# Mutating a minibinder against a ricin B lectin domain protein

The starting design was a 64-residue minibinder directed at a ricin B lectin domain-containing protein from Rhizoctonia solani. All structures and binding outcomes here were computed by a prediction model, and none was measured in an assay.

Target sequence: MGIEPGLYNINNGNNNYAMMMYANNAENIPIVCVPNPNGQTQFTVEESGKGTNRYIIKSDVFKYNVGAAPDNLQKQDYPFTSLEEFEWSIEPAGTDLYKIHIPNMDAYWFLPDGPSETRILIQGAQGRPAEIWKMVKVDTKKSKSYRTHGGKIYLR

Starting design: MTDEDRIRMALKANNLDLSKEYDIKMDEYEKDGKTVYSLAIILADGEVRNAVITDGKVRPITYN

Here is the predicted structure of the unmutated complex.
């Protein structure tokens, strides 16, 4: 059974959460991991409609896609920010556990050991624990948007 | 505590000047029986600062 569409924190073991670091017209910025969930670690996961266990992943705060360059993996071996939708395979690997990969390719999300903001890599499967991602559903009760101007706060 | 109070706390914790323009997304949710407020403060250049408020205490999240 595939992952239910929704809003998720994408966790890799020991307090590592995928995070989109940049907003505003940036493309090709690598997706990294950080030790605590926050507003930049929330991703919407929606069905692509193009196949079994095929999904589009977007940053909730920025609305940018998580994409990759299948034809350029030797240079861009990481998922990155994209203005275009990219189809990912997200396949079950246990209770709330998944493998994320480029469809029809041996090209899986993998988190190497490293400090905060270590980039996620795309590599061939080697059966490593860091290839497994826990998709932690975010059950947001209420969202509001504000802006500030001239020392005042306005609800949008 | 109001949403405005939370926004002011989050800005102060991130050393941000209220006179400047920010877009702020505030998410309210339940975790472990407590109400949590997660704020994403979007700066003019597109950078984001985060803050989490639980039990009236703010913790800025610095991942720079």
């Amino acid at each position: 059974m595939g992952i239910e569409p929704g809003l998720y924190n994408i966790n890799n073991g020991n307090n590592n959460y995928a995070m989109m670091m940049y907003a505003n017209n940036a493309e090709n910025i690598p997706i990294v991991c950080v030790p605590n969930p926050n507003g930049q670690t929330q991703f919407t996961v929606e069905e692509s409609g193009k196949g079994t266990n095929r999904y589009i992943i977007k940053s909730d705060v920025f609305k940018y896609n998580v994409g990759a360059a299948p034809d350029n993996l030797q240079k861009q071996d990481y998922p990155f920010t994209s203005l275009e939708e990219f189809e990912w395979s997200i396949e079950p690997a246990g209770t709330d556990l998944y493998k994320i990969h480029i469809p029809n390719m041996d090209a899986y999300w993998f988190l190497p050991d490293g400090p905060s903001e270590t980039r996620i890599l795309i590599q061939g499967a080697q059966g490593r624990p860091a290839e497994i991602w826990k998709m932690v559903k975010v059950d947001t009760k209420k969202s509001k948007s504000y802006r500030t101007h001239g020392g005042k706060i306005y609800l949008r | 505590m109001t949403d405005e109070d939370r926004i002011r706390m989050a800005l102060k914790a991130n050393n941000l000047d209220l006179s400047k323009e920010y877009d702020i997304k505030m998410d309210e949710y339940e975790k472990d029986g407590k109400t949590v407020y997660s704020l994403a403060i979007i700066l003019a250049d597109g950078e984001v600062r985060n803050a989490v408020i639980t039990d009236g205490k703010v913790r800025p999240i610095t991942y720079n």

The binder laid its first strand alongside target residues K142 to T148, pairing backbone to backbone through Y22, I24, M26 and E28. Side chains added salt bridges, from binder E21 to target R147, D23 to R147 and R156, and K25 to D60. The binder's first helix rested against target Y146 and I153, while Y63, near its C terminus, lay on target M19 and V34.

Each trial was compared with the parent sequence, meaning the best design up to that point. Mutations always refer to the binder.

## Trial 1: E21D

E21D left predicted binding about the same, and the parent sequence was kept. The shorter acid in this loop still formed the salt bridge with target R147 and the hydrogen bond to H149, though it stopped packing against H149. The polar contacts evidently tolerated either length.

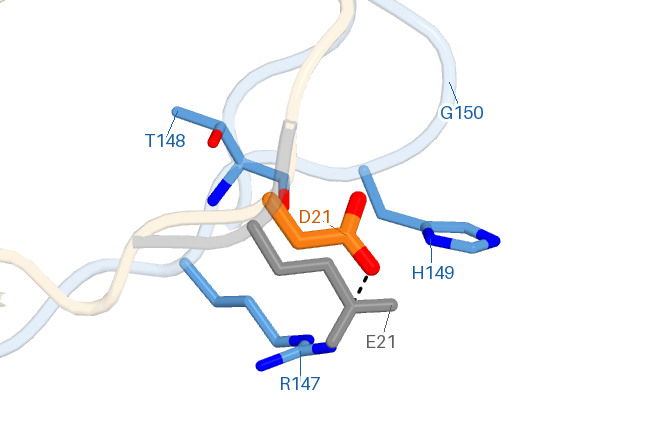
E21D beside target R147 and H149, with the old side chain gray, the new one orange and target residues blue. Throughout, dashed lines are the polar contacts of just the one model drawn; the text follows the consensus of the predictions, so the two can differ.

## Trial 2: I7T/I42L

The calculation showed no real preference for I7T/I42L, so neither mutation was retained. In the first helix, the smaller, more polar threonine stayed against target I153 but lost Y146. Position 42, in the second strand, only grazed target V61 with either side chain.

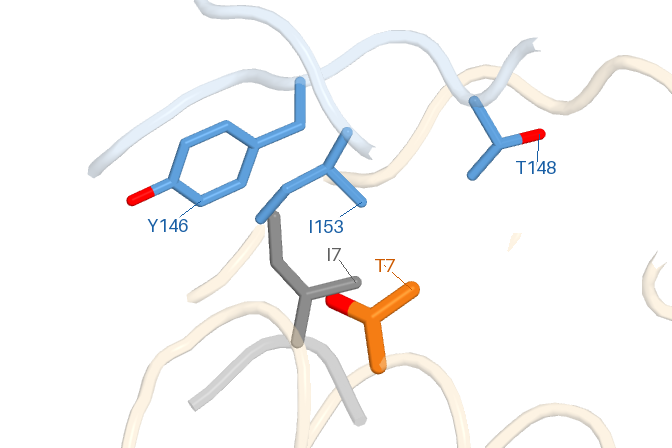
I7T with target Y146, T148 and I153.

## Trial 3: I24V/M26I

Predicted affinity held steady with I24V/M26I, and the parent sequence stood. Both first-strand residues kept their backbone hydrogen bonds, to target Y146 and K144 respectively, and I26 packed on Y146 as methionine had. Branched hydrophobic residues generally suit strands, which may explain the tolerance.

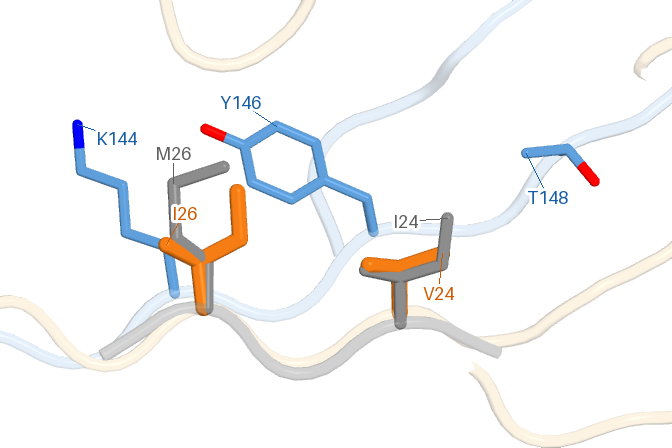
I24V and M26I opposite target K144, Y146 and T148.

## Trial 4: K57E

K57E made no appreciable difference to predicted binding and was set aside. Neither lysine nor glutamate at this fourth-strand position touched the target consistently, so the charge reversal had no direct partner to affect.

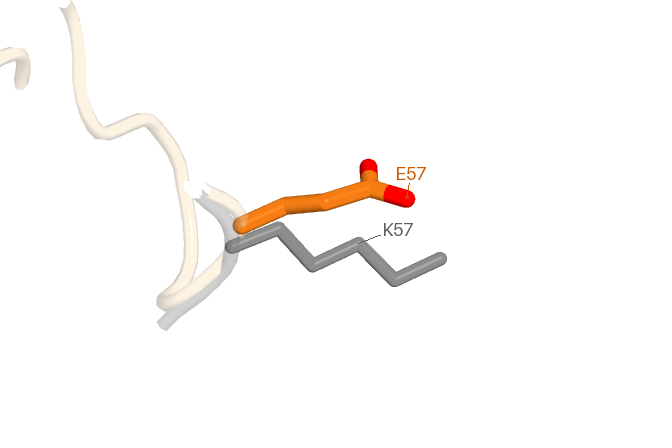
K57E, with no target residue near enough to be drawn.

## Trial 5: I7L

I7L was predicted to bind about as well as the parent sequence, which remained in place. Leucine covered target Y146 and I153 just as isoleucine had. Together with the threonine variant, this suggested some latitude in side-chain shape at this helix position.

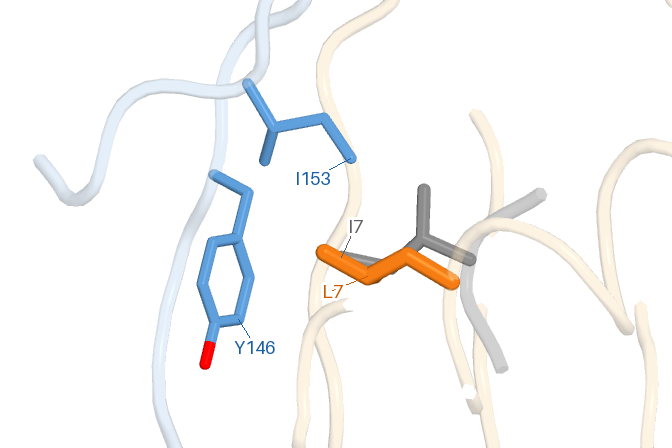
I7L against target Y146 and I153.

## Trial 6: D23A

D23A brought a large predicted loss and was discarded. In the parent sequence, this first-strand aspartate formed salt bridges with target R147 and R156. Alanine offers no charge to balance those arginines, a likely reason that the model could no longer place the binder reliably.

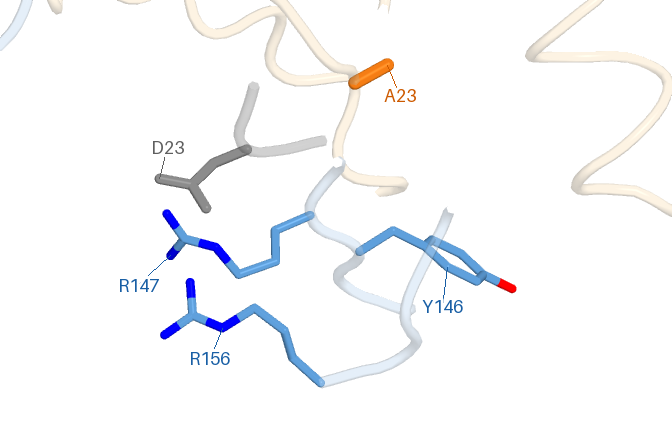
D23A laid onto the earlier design's pose, near target R147 and R156.

## Trial 7: I24R

I24R was strongly disfavored by the calculation and was dropped. Isoleucine had paired through its backbone with target Y146, but the variant yielded no trustworthy complex to inspect. Since valine had been tolerated, a long, charged side chain may have disrupted a hydrophobic site in the binder or along the paired strands.

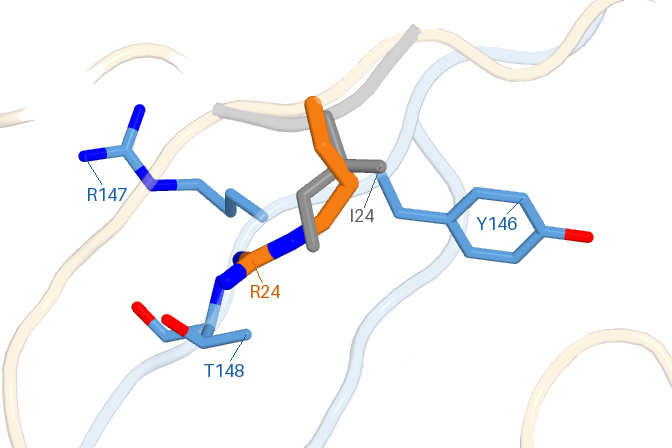
I24R laid onto the earlier design's pose, near target Y146, R147 and T148.

## Trial 8: D23W

D23W was predicted to bind far worse and was not kept. Again the binder's placement was uncertain. Tryptophan can stack against arginine, but it cannot replace the salt bridges to target R147 and R156. Similar losses with a small and a large neutral residue pointed to the missing charge as the cause.

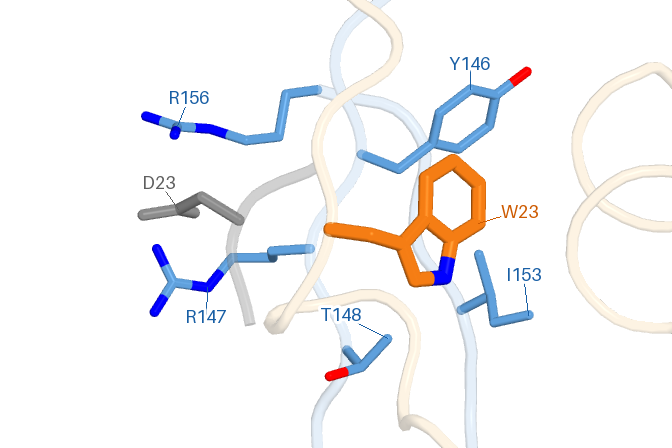
D23W laid onto the earlier design's pose, near target Y146, R147 and R156.

## Trial 9: E28W/D45T

E28W/D45T produced a large predicted gain and became the parent sequence. W28 preserved the backbone pairing with target K142 and extended its packing from that residue to S143 and K144. In a loop, D45 had only brushed target N24, whereas T45 made a backbone hydrogen bond to target Y22.

Nearby, binder K25 and D27 gained hydrogen bonds to target Q42, Y29 settled on P37, and D27 no longer sat close to the like-charged D60. Removing acidic side chains may have eased the approach, but this trial could not apportion credit between the mutations.

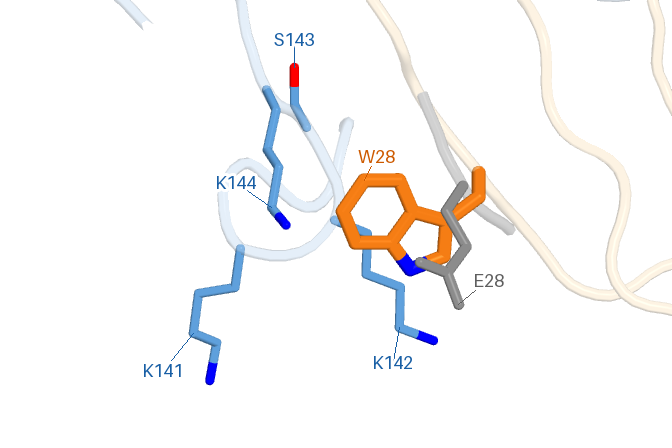
E28W along target K141 to K144, with the old binder laid onto the new pose.

## Trial 10: M26L

With M26L, predicted affinity was essentially unchanged, and the mutation was not adopted. Leucine maintained the strand pairing with target K144, although a backbone hydrogen bond to S143 disappeared. Methionine, isoleucine and leucine had now all served here, consistent with a role played mainly by the backbone.

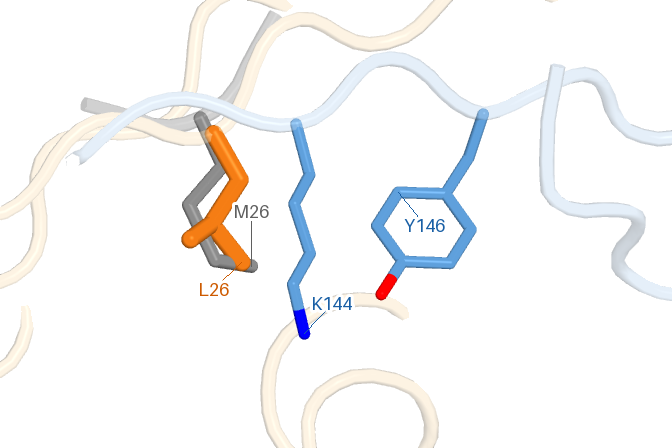
M26L beside target K144 and Y146.

## Trial 11: D27L

D27L was predicted to improve binding and joined the parent sequence. The first-strand aspartate had hydrogen-bonded to target Q42 and S143, while leucine packed against N38 and S143. Binder K25 and S38 also closed in on target G39 and N38, respectively. Burying a carboxylate costs it its surrounding water, so a nonpolar side chain may have suited this uncharged patch better despite the lost hydrogen bonds.

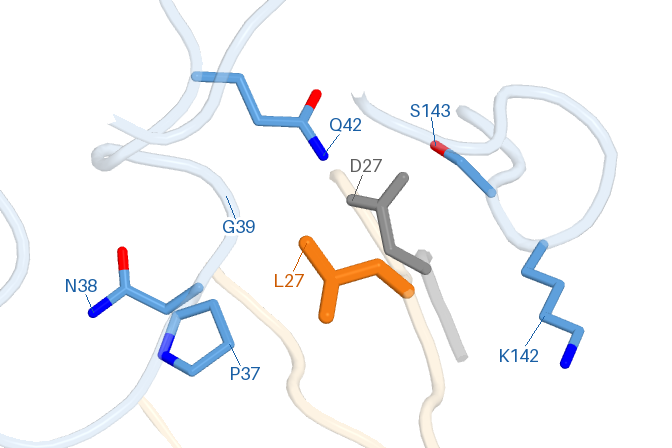
D27L among target P37, N38, Q42 and S143.

## Trial 12: S19V

Predicted affinity fell sharply with S19V, and the parent sequence was retained. The loop serine had only skimmed target G150 and G151, and valine made no lasting contact. Yet the binder shifted, and its Y63 and N64 lost touch with target E117. The local contacts did not explain so large an effect, though valine's branching may have strained the loop.

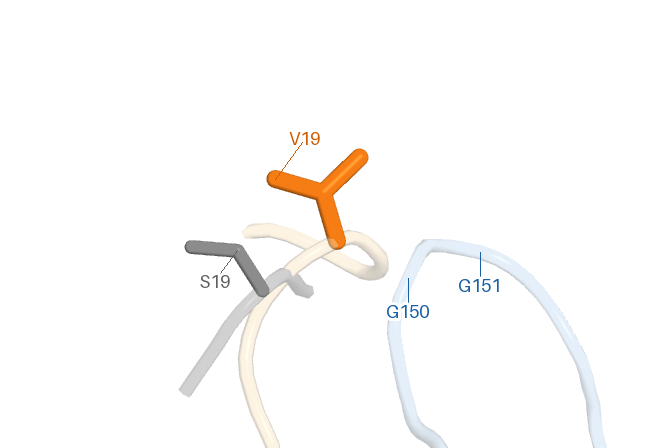
S19V near target G150 and G151.

## Trial 13: Y29Q/E47Y

Y29Q/E47Y was predicted to impair binding greatly, and both mutations were discarded. In the first strand, Y29 had packed against target P37, which glutamine scarcely reached. In the third strand, Y47 packed on target Y22 as glutamate had. Aromatic rings sit well against proline, so losing that contact was a plausible cause, but neither mutation was tested alone.

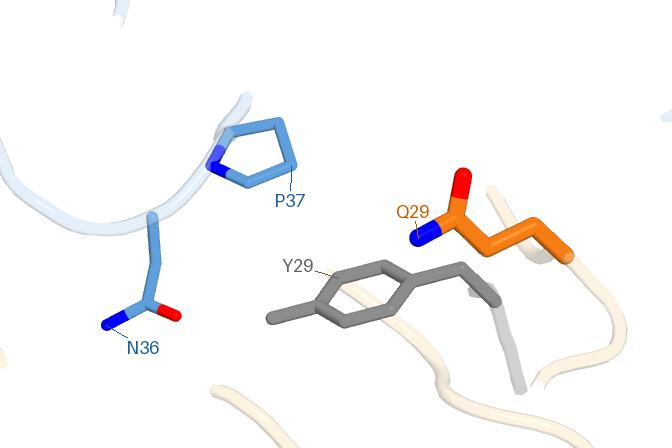
Y29Q next to target N36 and P37.

## Trial 14: S38E/Y63I

The calculation heavily disfavored S38E/Y63I, which was not carried forward. In the second strand, E38 kept serine's packing on target N38 and added a hydrogen bond to its backbone. In the terminal loop, I63 reached only target M19, where tyrosine had also covered V34 and E117. The reduced coverage may have been costly, although the glutamate could also have contributed.

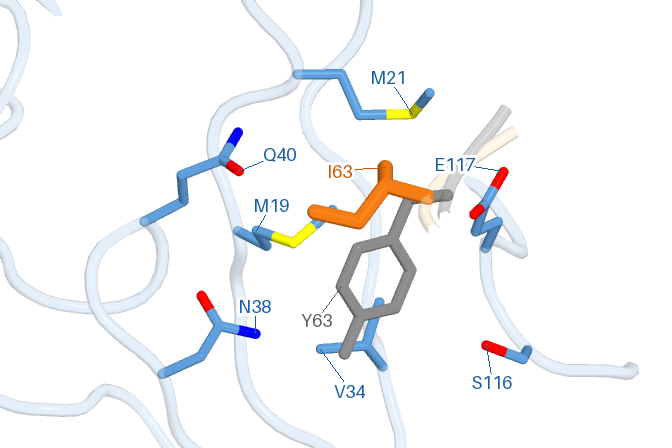
Y63I with target M19, V34 and E117.

## Trial 15: Y63Q

Y63Q gave a large predicted loss and was set aside. Glutamine retained none of tyrosine's packing on target M19, V34 and E117, and binder N64 lost its backbone hydrogen bond to E117. This single mutation supported the inference that a broad aromatic side chain held down this end of the binder.

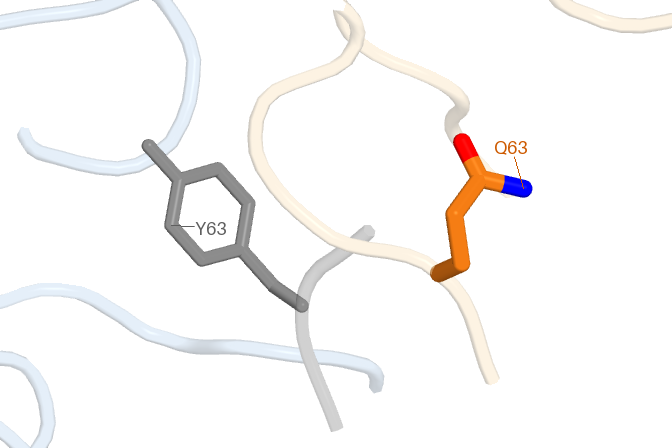
Y63Q, with the old binder laid onto the new pose and no target residue close enough to be drawn.

## Trial 16: L18Y/L27F

L18Y/L27F was predicted to bind worse, leaving the parent sequence unchanged. In its loop, Y18 stayed on target G151 and I153 but lost T148. F27 added target P37 to leucine's contacts with N38 and S143, while binder T45 lost a backbone hydrogen bond to target N24. Either ring may have been too bulky for its site.

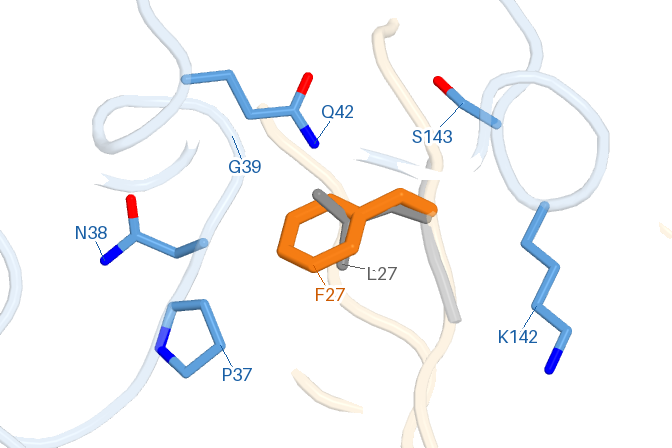
L27F among target P37, N38, Q42 and S143.

## Trial 17: W28E

Predicted affinity rose with W28E, and this reversion entered the parent sequence. Glutamate kept the backbone pairing and packing with target K142 but gave up tryptophan's packing on S143 and K144. Binder L27 now also reached target P37 and Q42, and K25 exchanged its hydrogen bond to Q42 for one to S145.

An acid may suit this lysine-rich stretch, although E28 formed no salt bridge. Tryptophan was thus dispensable once L27 was present, hinting that D45T had contributed to the earlier predicted gain.

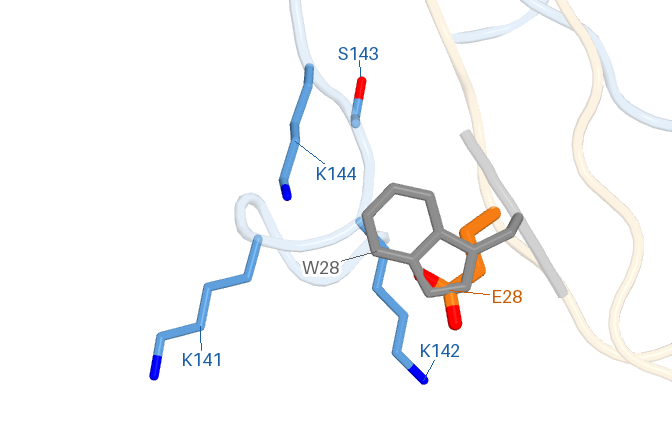
W28E along target K141 to K144.

## Trial 18: D23E

D23E had little effect on predicted binding and was not adopted. The longer acid packed against target R156 and kept that salt bridge, while both it and binder E21 lost their bridges to R147. Compared with alanine and tryptophan, this suggested that negative charge mattered more than exact geometry.

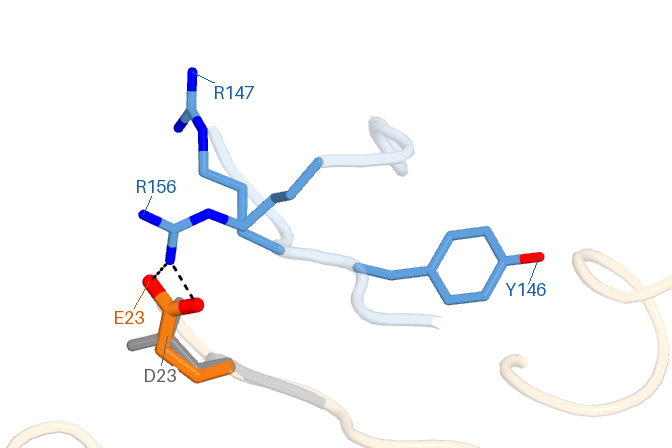
D23E near target R147 and R156.

## The final design

The best design came from trial 17 and differed from the start only by D27L/D45T. It was predicted to bind far better than the starting design, with a confidently modelled interface.

Final design: MTDEDRIRMALKANNLDLSKEYDIKMLEYEKDGKTVYSLAIILATGEVRNAVITDGKVRPITYN

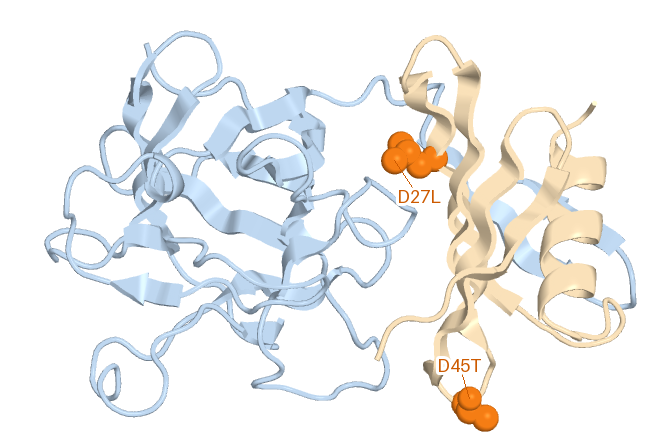
The final complex, with the target pale blue, the binder pale orange and the side chains that differ from the start as orange spheres.

## What this target wants from a binder

The predictions favored a binder strand paired with target K142 to T148. Along it, they favored an acid at position 23 facing R156 and R147, a compact hydrophobic residue at 24, and leucine over aspartate at 27, against P37, N38, Q42 and S143. Glutamate was preferred to tryptophan at 28 alongside that leucine. Beyond the strand, they favored tyrosine at 63 over target M19 and V34, and serine over valine at 19. Threonine at 45, tyrosine at 29 and leucine at 18 were supported only by paired mutations.

Binder positions 7, 21 and 26 tolerated conservative changes, and 57 tolerated a charge reversal. The calculation argued against neutral residues at 23, arginine at 24, loss of the ring at 63, and aromatic residues at 18 and 27 together.